A minibinder against an Entomoplasmatales FeS assembly protein

The starting design is a 67-residue minibinder that sets two helices against its target, an FeS assembly protein from Entomoplasmatales. All structures and binding outcomes here are computational predictions, not measurements.

Target sequence: MFNKADKIQLRQIIMEHYTEPENKGLIKNEKAIIKFQDSPTCSDEINVQLLIENNKIINARFDGNACAISTASTDILSSKLINLTLSEAEEQLVNYYNMIAGNDYNEQILDELIAFWEINKQGNRINCALLGADGFRKILKGEE

Starting design: DEDDDDLDWDDDFGEALDLMHDYVQEVLRENPNDPDLRRRIIRKFREIFREAGNLAEFRELMRRLLA

Co-folded model of the target and the binder:
Amino acid sequence: MFNKADKIQLRQIIMEHYTEPENKGLIKNEKAIIKFQDSPTCSDEINVQLLIENNKIINARFDGNACAISTASTDILSSKLINLTLSEAEEQLVNYYNMIAGNDYNEQILDELIAFWEINKQGNRINCALLGADGFRKILKGEE
Amino acid sequence: DEDDDDLDWDDDFGEALDLMHDYVQEVLRENPNDPDLRRRIIRKFREIFREAGNLAEFRELMRRLLA
Repeated sequence: MFNKADKIQLRQIIMEHYTEPENKGLIKNEKAIIKFQDSPTCSDEINVQLLIENNKIINARFDGNACAISTASTDILSSKLINLTLSEAEEQLVNYYNMIAGNDYNEQILDELIAFWEINKQGNRINCALLGADGFRKILKGEE
Repeated sequence: DEDDDDLDWDDDFGEALDLMHDYVQEVLRENPNDPDLRRRIIRKFREIFREAGNLAEFRELMRRLLA
């Protein structure tokens, strides 16, 4: 259970996923879907990747050159999405978007993503926190 | 008991992350075949982020790392 008031813990979560990401590096699989994401306001450029089999996310990866917020949020989200059904993955994303927007959300399913719960106070970093999530959402919805 | 004033550099934390990212990228560019150097620098930044109570302290600790 992550305590939103324990700012040291939340910062450590971000640092660990930025410095030692678990899901960085794309897999070579022609069935995996890749979406390129960039930010017009900074030099962040990543690819996100999902391998989906039988309505379930088998693997979630990303790679690229991005700031710590984009890297950590994408890495944590990648770990959360693995082994979820597509419906469960959408629930993760909806709650993450709600948290970033300052709306009601289910913090229990977000786990380490809670580290970003106050990112909207840093308005210039909202786009960084959503870069990977937007990519995964495009894959789930079949968007270009 | 949601008192969050003890380590109050949340507004500046993003800037500290940017400074670290820029430094790490520069070291990688200058030392492309030394993965041990990257690991050591990142470990040092983890220590700095634990110890610094504000951005000014972070910058001072970072300056000592670069010196």

Along the binder's first helix, Trp9, Phe13, Leu17 and Met20 cover a largely greasy patch formed by the target's Arg11, Ile14, Met15, Tyr18, Ala68 and Ile69. Binder Asp4 and Asp18 pair with the target's Lys7 and Arg125. From the second helix, Ile42, Arg46 and Phe49 reach the target's Met15, Thr19 and Glu20. Every swap is in the binder and is made on the best design so far.

Trial 1 combines Glu2→Ser, Asp18→Trp and His21→Phe. Glu2 has no steady contact, Asp18 pairs with the target's Arg125, and His21 packs against and hydrogen-bonds to its Tyr18. With these swaps, predicted binding gets worse. No reliable pose emerges. Removing a charge partner and a hydrogen-bonding group could both matter, but the effects cannot be separated.

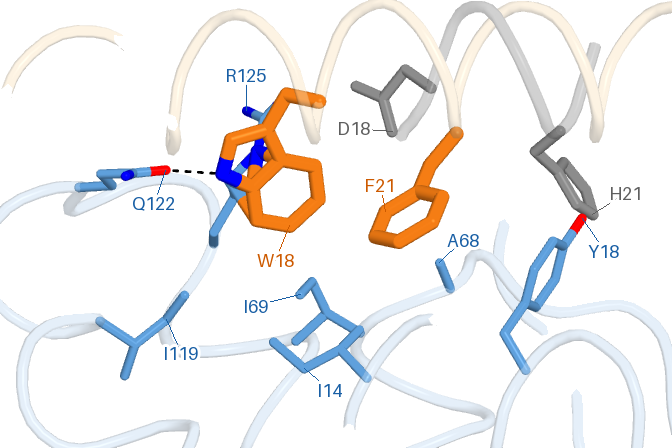
His21→Phe and Asp18→Trp near the target's Tyr18 and Arg125, with old side chains gray, new ones orange and target residues blue. Only one of the repeated predictions is pictured each time, with dashes for its possible hydrogen bonds; the description keeps to bonds found in a majority of the models.

Trial 2 makes Glu15→Ala, where the glutamate only grazes the target's Arg125. The binder is likely on par with the best design so far. Alanine also grazes Arg125, so the acid probably contributes little in this pose.

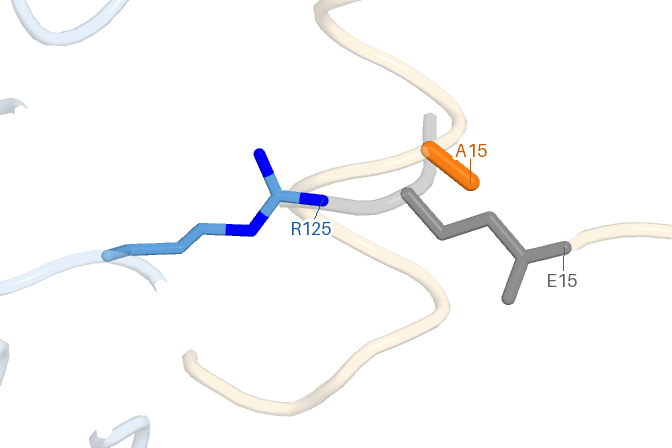
Glu15→Ala beside the target's Arg125.

Trial 3 makes Phe49→Tyr, adding a hydroxyl to a ring that rests on the target's Met15. The modelled interaction keeps its strength. Tyrosine stays on Met15, but the pose shifts: Trp9 leaves the target's Arg11, His21 trades Tyr18 for Ala66, and Ile42 picks up Tyr18. Gains and losses seem to cancel.

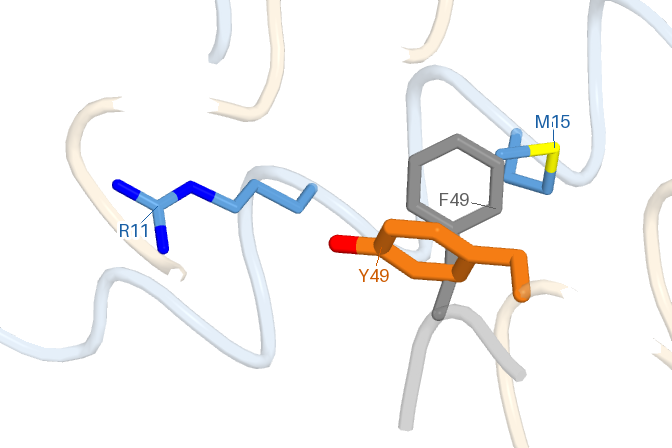
Phe49→Tyr with the target's Arg11 and Met15.

Trial 4 brings together Phe13→Val, His21→Val and Arg38→Ser. Phe13 lies on the target's Arg11 and Ile14, His21 holds its Tyr18, and Arg38 brushes its Thr19. The predicted interface is worse than that of the best design so far. It has no dependable pose. Valine is short and a poor helix former, so two in one helix may cost both packing and stability.

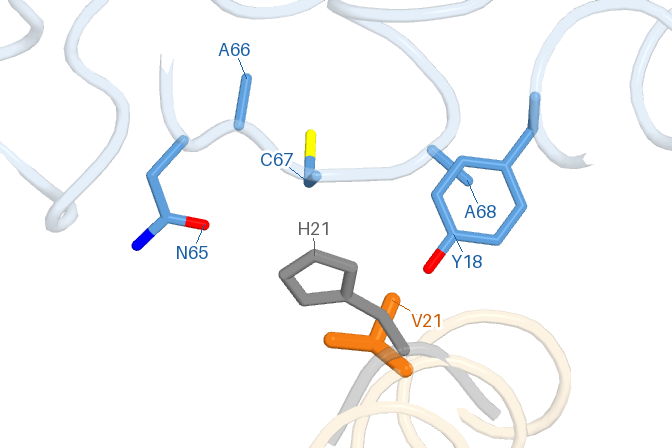
His21→Val, laid onto the earlier pose, near the target's Tyr18 and Cys67.

Trial 5 combines Phe13→Leu, Phe45→Asp and Arg50→Asn. Phe13 contacts the target's Arg11 and Ile14, while Phe45 and Arg50 just reach its Met15 and Gln12, respectively. Here, computed binding gets worse. The binder finds no convincing placement. A charge in place of the greasy Phe45 could disturb the binder's own fold, though this trial cannot single it out.

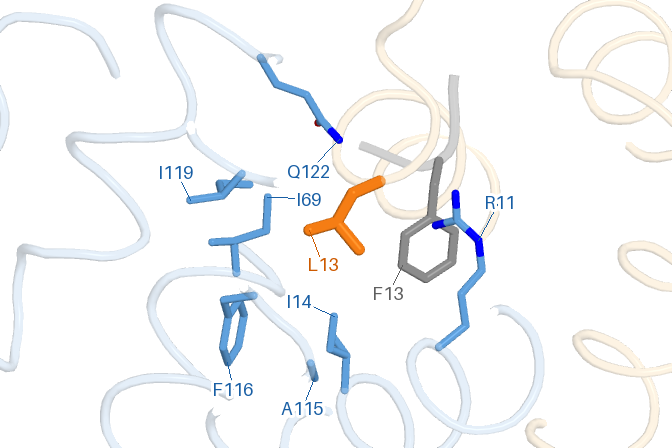
Phe13→Leu among target residues including Arg11, Ile14 and Ile69.

Trial 6 tests His21→Gln, replacing the ring that packs and hydrogen-bonds with the target's Tyr18. The variant is predicted to bind about as tightly as the best design so far. Glutamine leaves Tyr18 for the target's Cys67, suggesting that the histidine's contacts are replaceable.

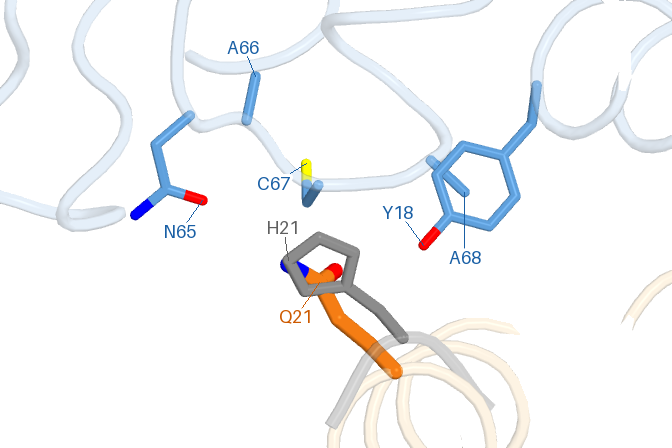
His21→Gln near the target's Tyr18 and Cys67.

Trial 7 makes Arg38→His, at a residue in only passing contact with the target's Thr19. The interaction is expected to hold its strength. Histidine finds no steady partner, but there was apparently little to lose.

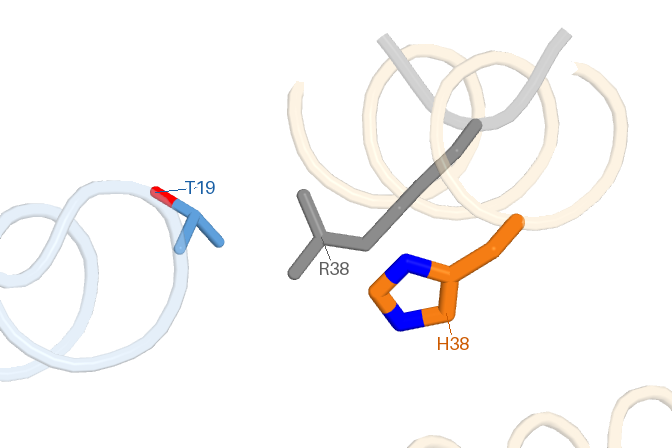
Arg38→His with the target's Thr19.

Trial 8 returns to the binder's contact with the target's Tyr18 through His21→Arg. The modelled interface is about as good as before. Arginine keeps both the packing and the hydrogen bond, plausibly because its flat, nitrogen-rich tip can stand in for the histidine ring.

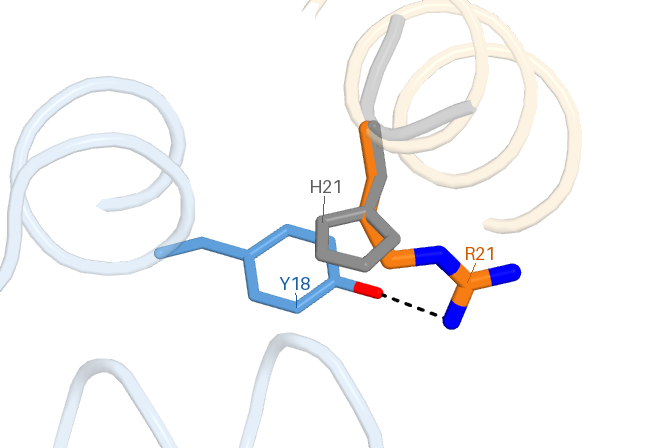
His21→Arg at the target's Tyr18, with the old binder laid onto the new pose.

Trial 9 combines Glu15→Arg, His21→Lys and Arg50→Gly. Glu15 and Arg50 skim the target's Arg125 and Gln12, respectively, and His21 sits on its Tyr18. For this set, predicted binding gets worse. No pose can be trusted. A positive charge near Arg125 and a helix-loosening glycine are both possible causes.

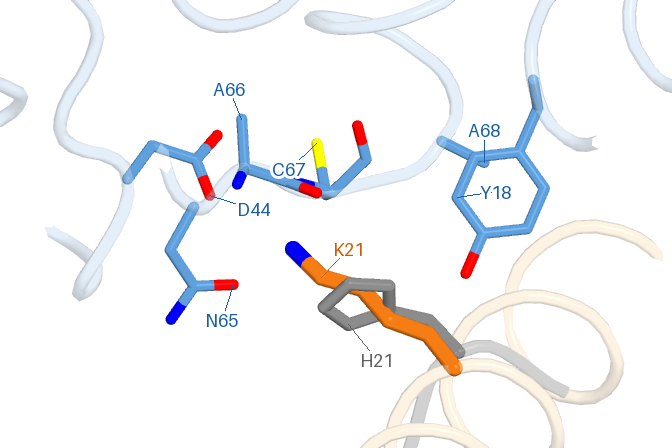
His21→Lys, laid onto the earlier pose, near the target's Tyr18 and Asp44.

Trial 10 makes Ile42→His, where isoleucine leans on the target's Thr19. This binder likely matches the best design so far. Histidine packs there too, so the small, partly polar threonine seems to accept either kind of neighbor. The starting design remains the one to build on.

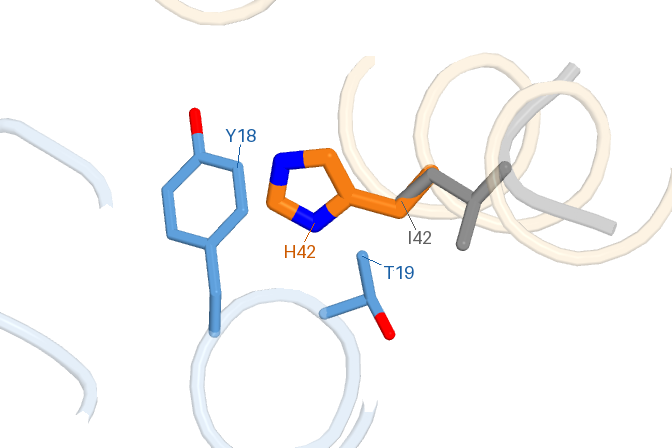
Ile42→His by the target's Tyr18 and Thr19.

Trial 11 takes Phe13→Leu alone, replacing the ring that lies on the target's Arg11 and Ile14. The predicted interaction gains a great deal of strength, and this becomes the best design so far. Leucine keeps the Arg11 contact, binder Leu17 takes up Ile14, and the backbone of Phe49 now hydrogen-bonds to Arg11. A smaller side chain that is still greasy and helix-friendly may let both helices seat better. The loss in trial 5 therefore probably involved the accompanying swaps.

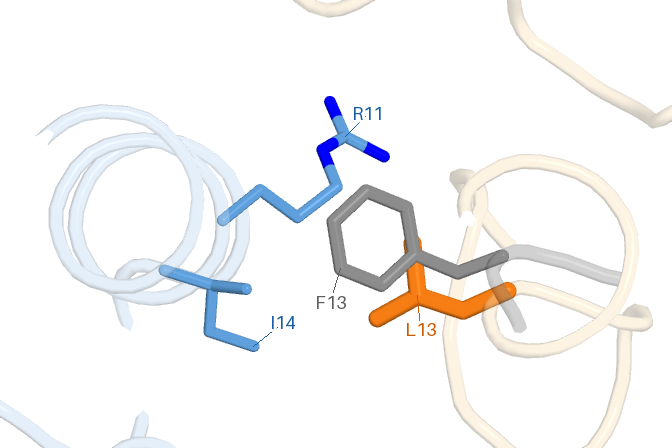
Phe13→Leu against the target's Arg11 and Ile14.

Trial 12 makes Glu15→Asp, shortening an acid that now forms a salt bridge with the target's Arg125. The computed interface is better than that of the best design so far, and the swap is kept. The bridge survives, and the backbone of binder Ala52 gains a hydrogen bond to the target's Arg11. A shorter tether may adjust how the binder sits, an effect that could depend on Leu13, since alanine here made no difference in the starting design.

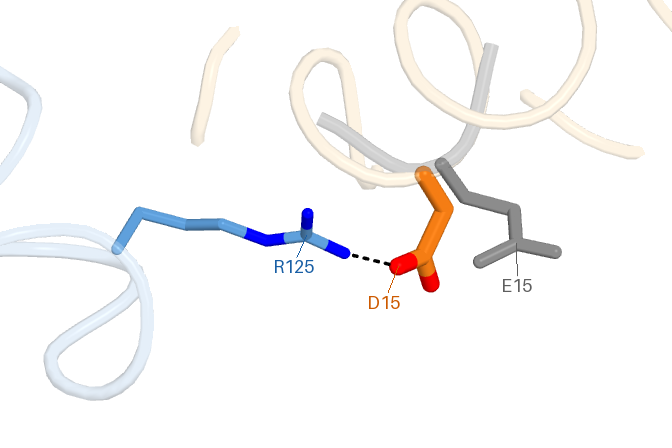
Glu15→Asp with the target's Arg125.

Trial 13 makes Arg50→Ala, at a residue lightly touching the target's Ile8 and Arg11. This time, predicted binding gets worse. Alanine grazes Ile8 and Gln12, and binder Asp12 loses its hydrogen bond to the target's Gln122. The faint local contacts do not readily explain the drop.

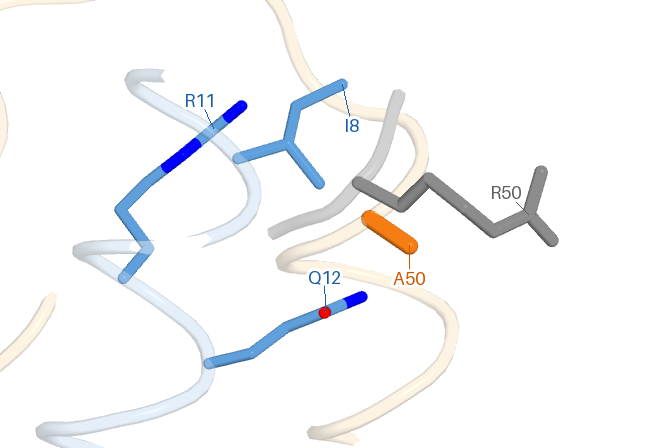
Arg50→Ala near the target's Ile8, Arg11 and Gln12.

Trial 14 combines Trp9→Leu, Asp11→Glu and Asp12→Asn. Trp9 now packs on the target's Ile14, Ile69, Glu118 and Ile119, and its backbone hydrogen-bonds to Gln122. Asp12 also bonds to Gln122, while Asp11 has no steady partner. The variant is likely a tighter binder than the best design so far, and all three swaps carry forward.

Leu9 rests on the target's Arg11, Glu11 reaches its Lys121, and Asn12 only brushes Gln122. Binder Asp10 now packs on Lys7, pairs with Arg11 and bonds to Gln122 through the backbone, while binder Leu7 and Asp8 lose their contacts. This rearrangement may outweigh the lost tryptophan packing, but no single swap can take the credit.

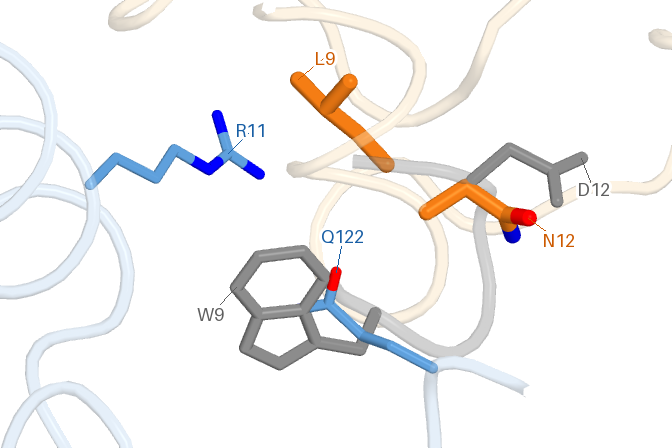
Trp9→Leu and Asp12→Asn near the target's Arg11 and Gln122, with the old binder laid onto the new pose.

Trial 15 makes Arg46→Met. The arginine packs on the target's Met15 and shares a backbone hydrogen bond with its Gln12. The modelled interaction loses strength against the best design so far. Methionine packs on Met15 and Glu16, but the hydrogen bond is gone. Greasy contact alone seems a poor substitute along this polar, partly acidic edge.

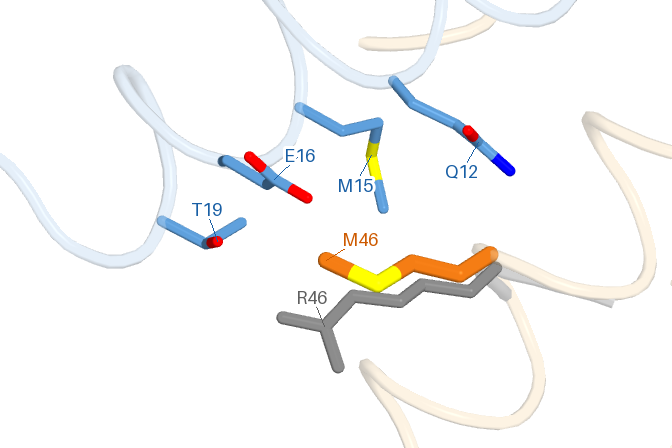
Arg46→Met among the target's Gln12, Met15, Glu16 and Thr19.

Trial 16 combines Asp18→Ile, Phe49→Leu and Ala52→Leu. Asp18 pairs with the target's Arg125, Phe49 covers its Met15, and the backbones of Phe49 and Ala52 bond to its Arg11. The predicted interface is far worse than that of the best design so far. No credible pose remains. As in trial 1, the acid at position 18 is gone, which suggests it matters, though neither trial isolates it.

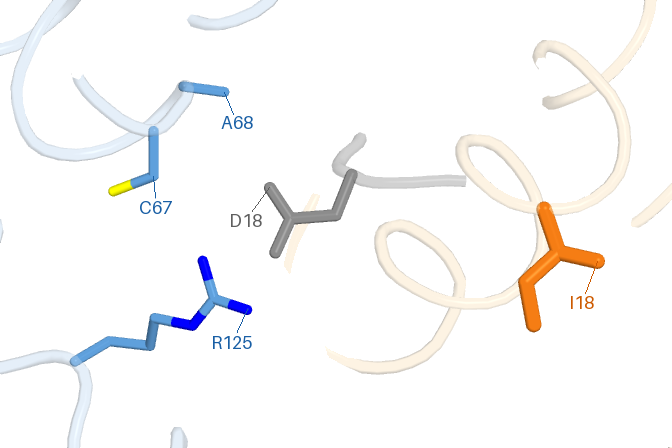
Asp18→Ile, laid onto the earlier pose, near the target's Cys67, Ala68 and Arg125.

Trial 17 combines Leu9→Phe, Asp10→Gln and Phe49→Arg. All three old residues engage the target's Arg11, with Asp10 also holding Lys7 and Gln122, and Phe49 covering Met15. With these changes, predicted binding gets far worse. The pose shifts: Phe9 moves to the target's Gln122, Gln10 has no steady contact, and Arg49 turns to its Asp6, Ile8 and Gln12. Binder Asp15 loses Arg125, and Leu13 and Gly14 lose their backbone bonds to Gln122. The new contacts apparently cannot replace that network.

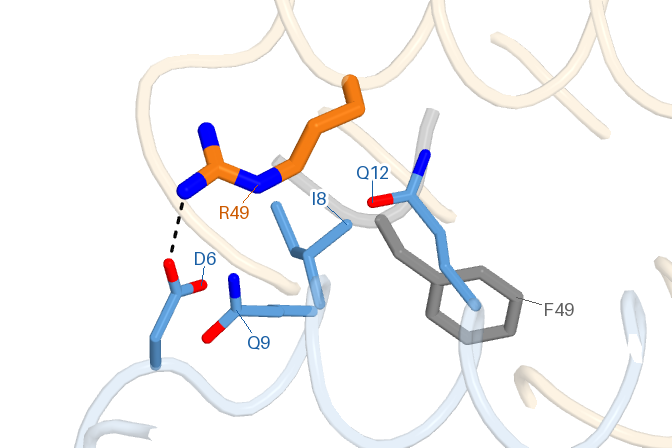
Phe49→Arg near the target's Asp6, Ile8 and Gln12, with the old binder laid onto the new pose.

The best design overall comes from trial 14 and carries Trp9→Leu, Asp11→Glu, Asp12→Asn, Phe13→Leu and Glu15→Asp. It is predicted to bind far better than the start, with a confidently modelled interface.

Final design: DEDDDDLDLDENLGDALDLMHDYVQEVLRENPNDPDLRRRIIRKFREIFREAGNLAEFRELMRRLLA

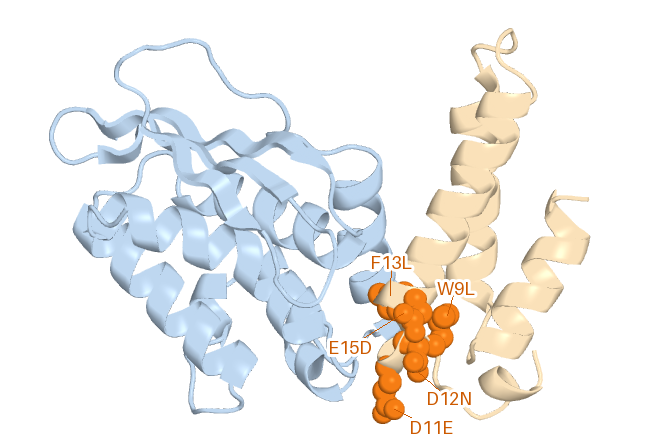
The final complex, with the target pale blue, the binder pale orange and side chains that differ from the start as orange spheres.

The predictions favor a greasy center bordered by acids. Binder Leu9 and Leu13 lie along the target's Arg11, and leucine in place of phenylalanine at 13 is the clearest single gain. Leu17, Met20 and an aromatic ring at 49 cover the target's Met15. Binder Asp10 pairs with the target's Arg11, and Asp15 and Asp18 with its Arg125, while backbone hydrogen bonds to Arg11 and Gln122 secure the placement.

Arginine is preferred to methionine at binder position 46 and to alanine at 50. In the starting design, position 21 accepts glutamine or arginine, and 38 and 42 accept histidine, although the final design's Arg38 pairs with the target's Glu20 and may be less free to change. The predictions argue against removing the acids at 10 and 18 or putting charges in place of Phe45 and Phe49, with the caution that those swaps were only tried alongside others.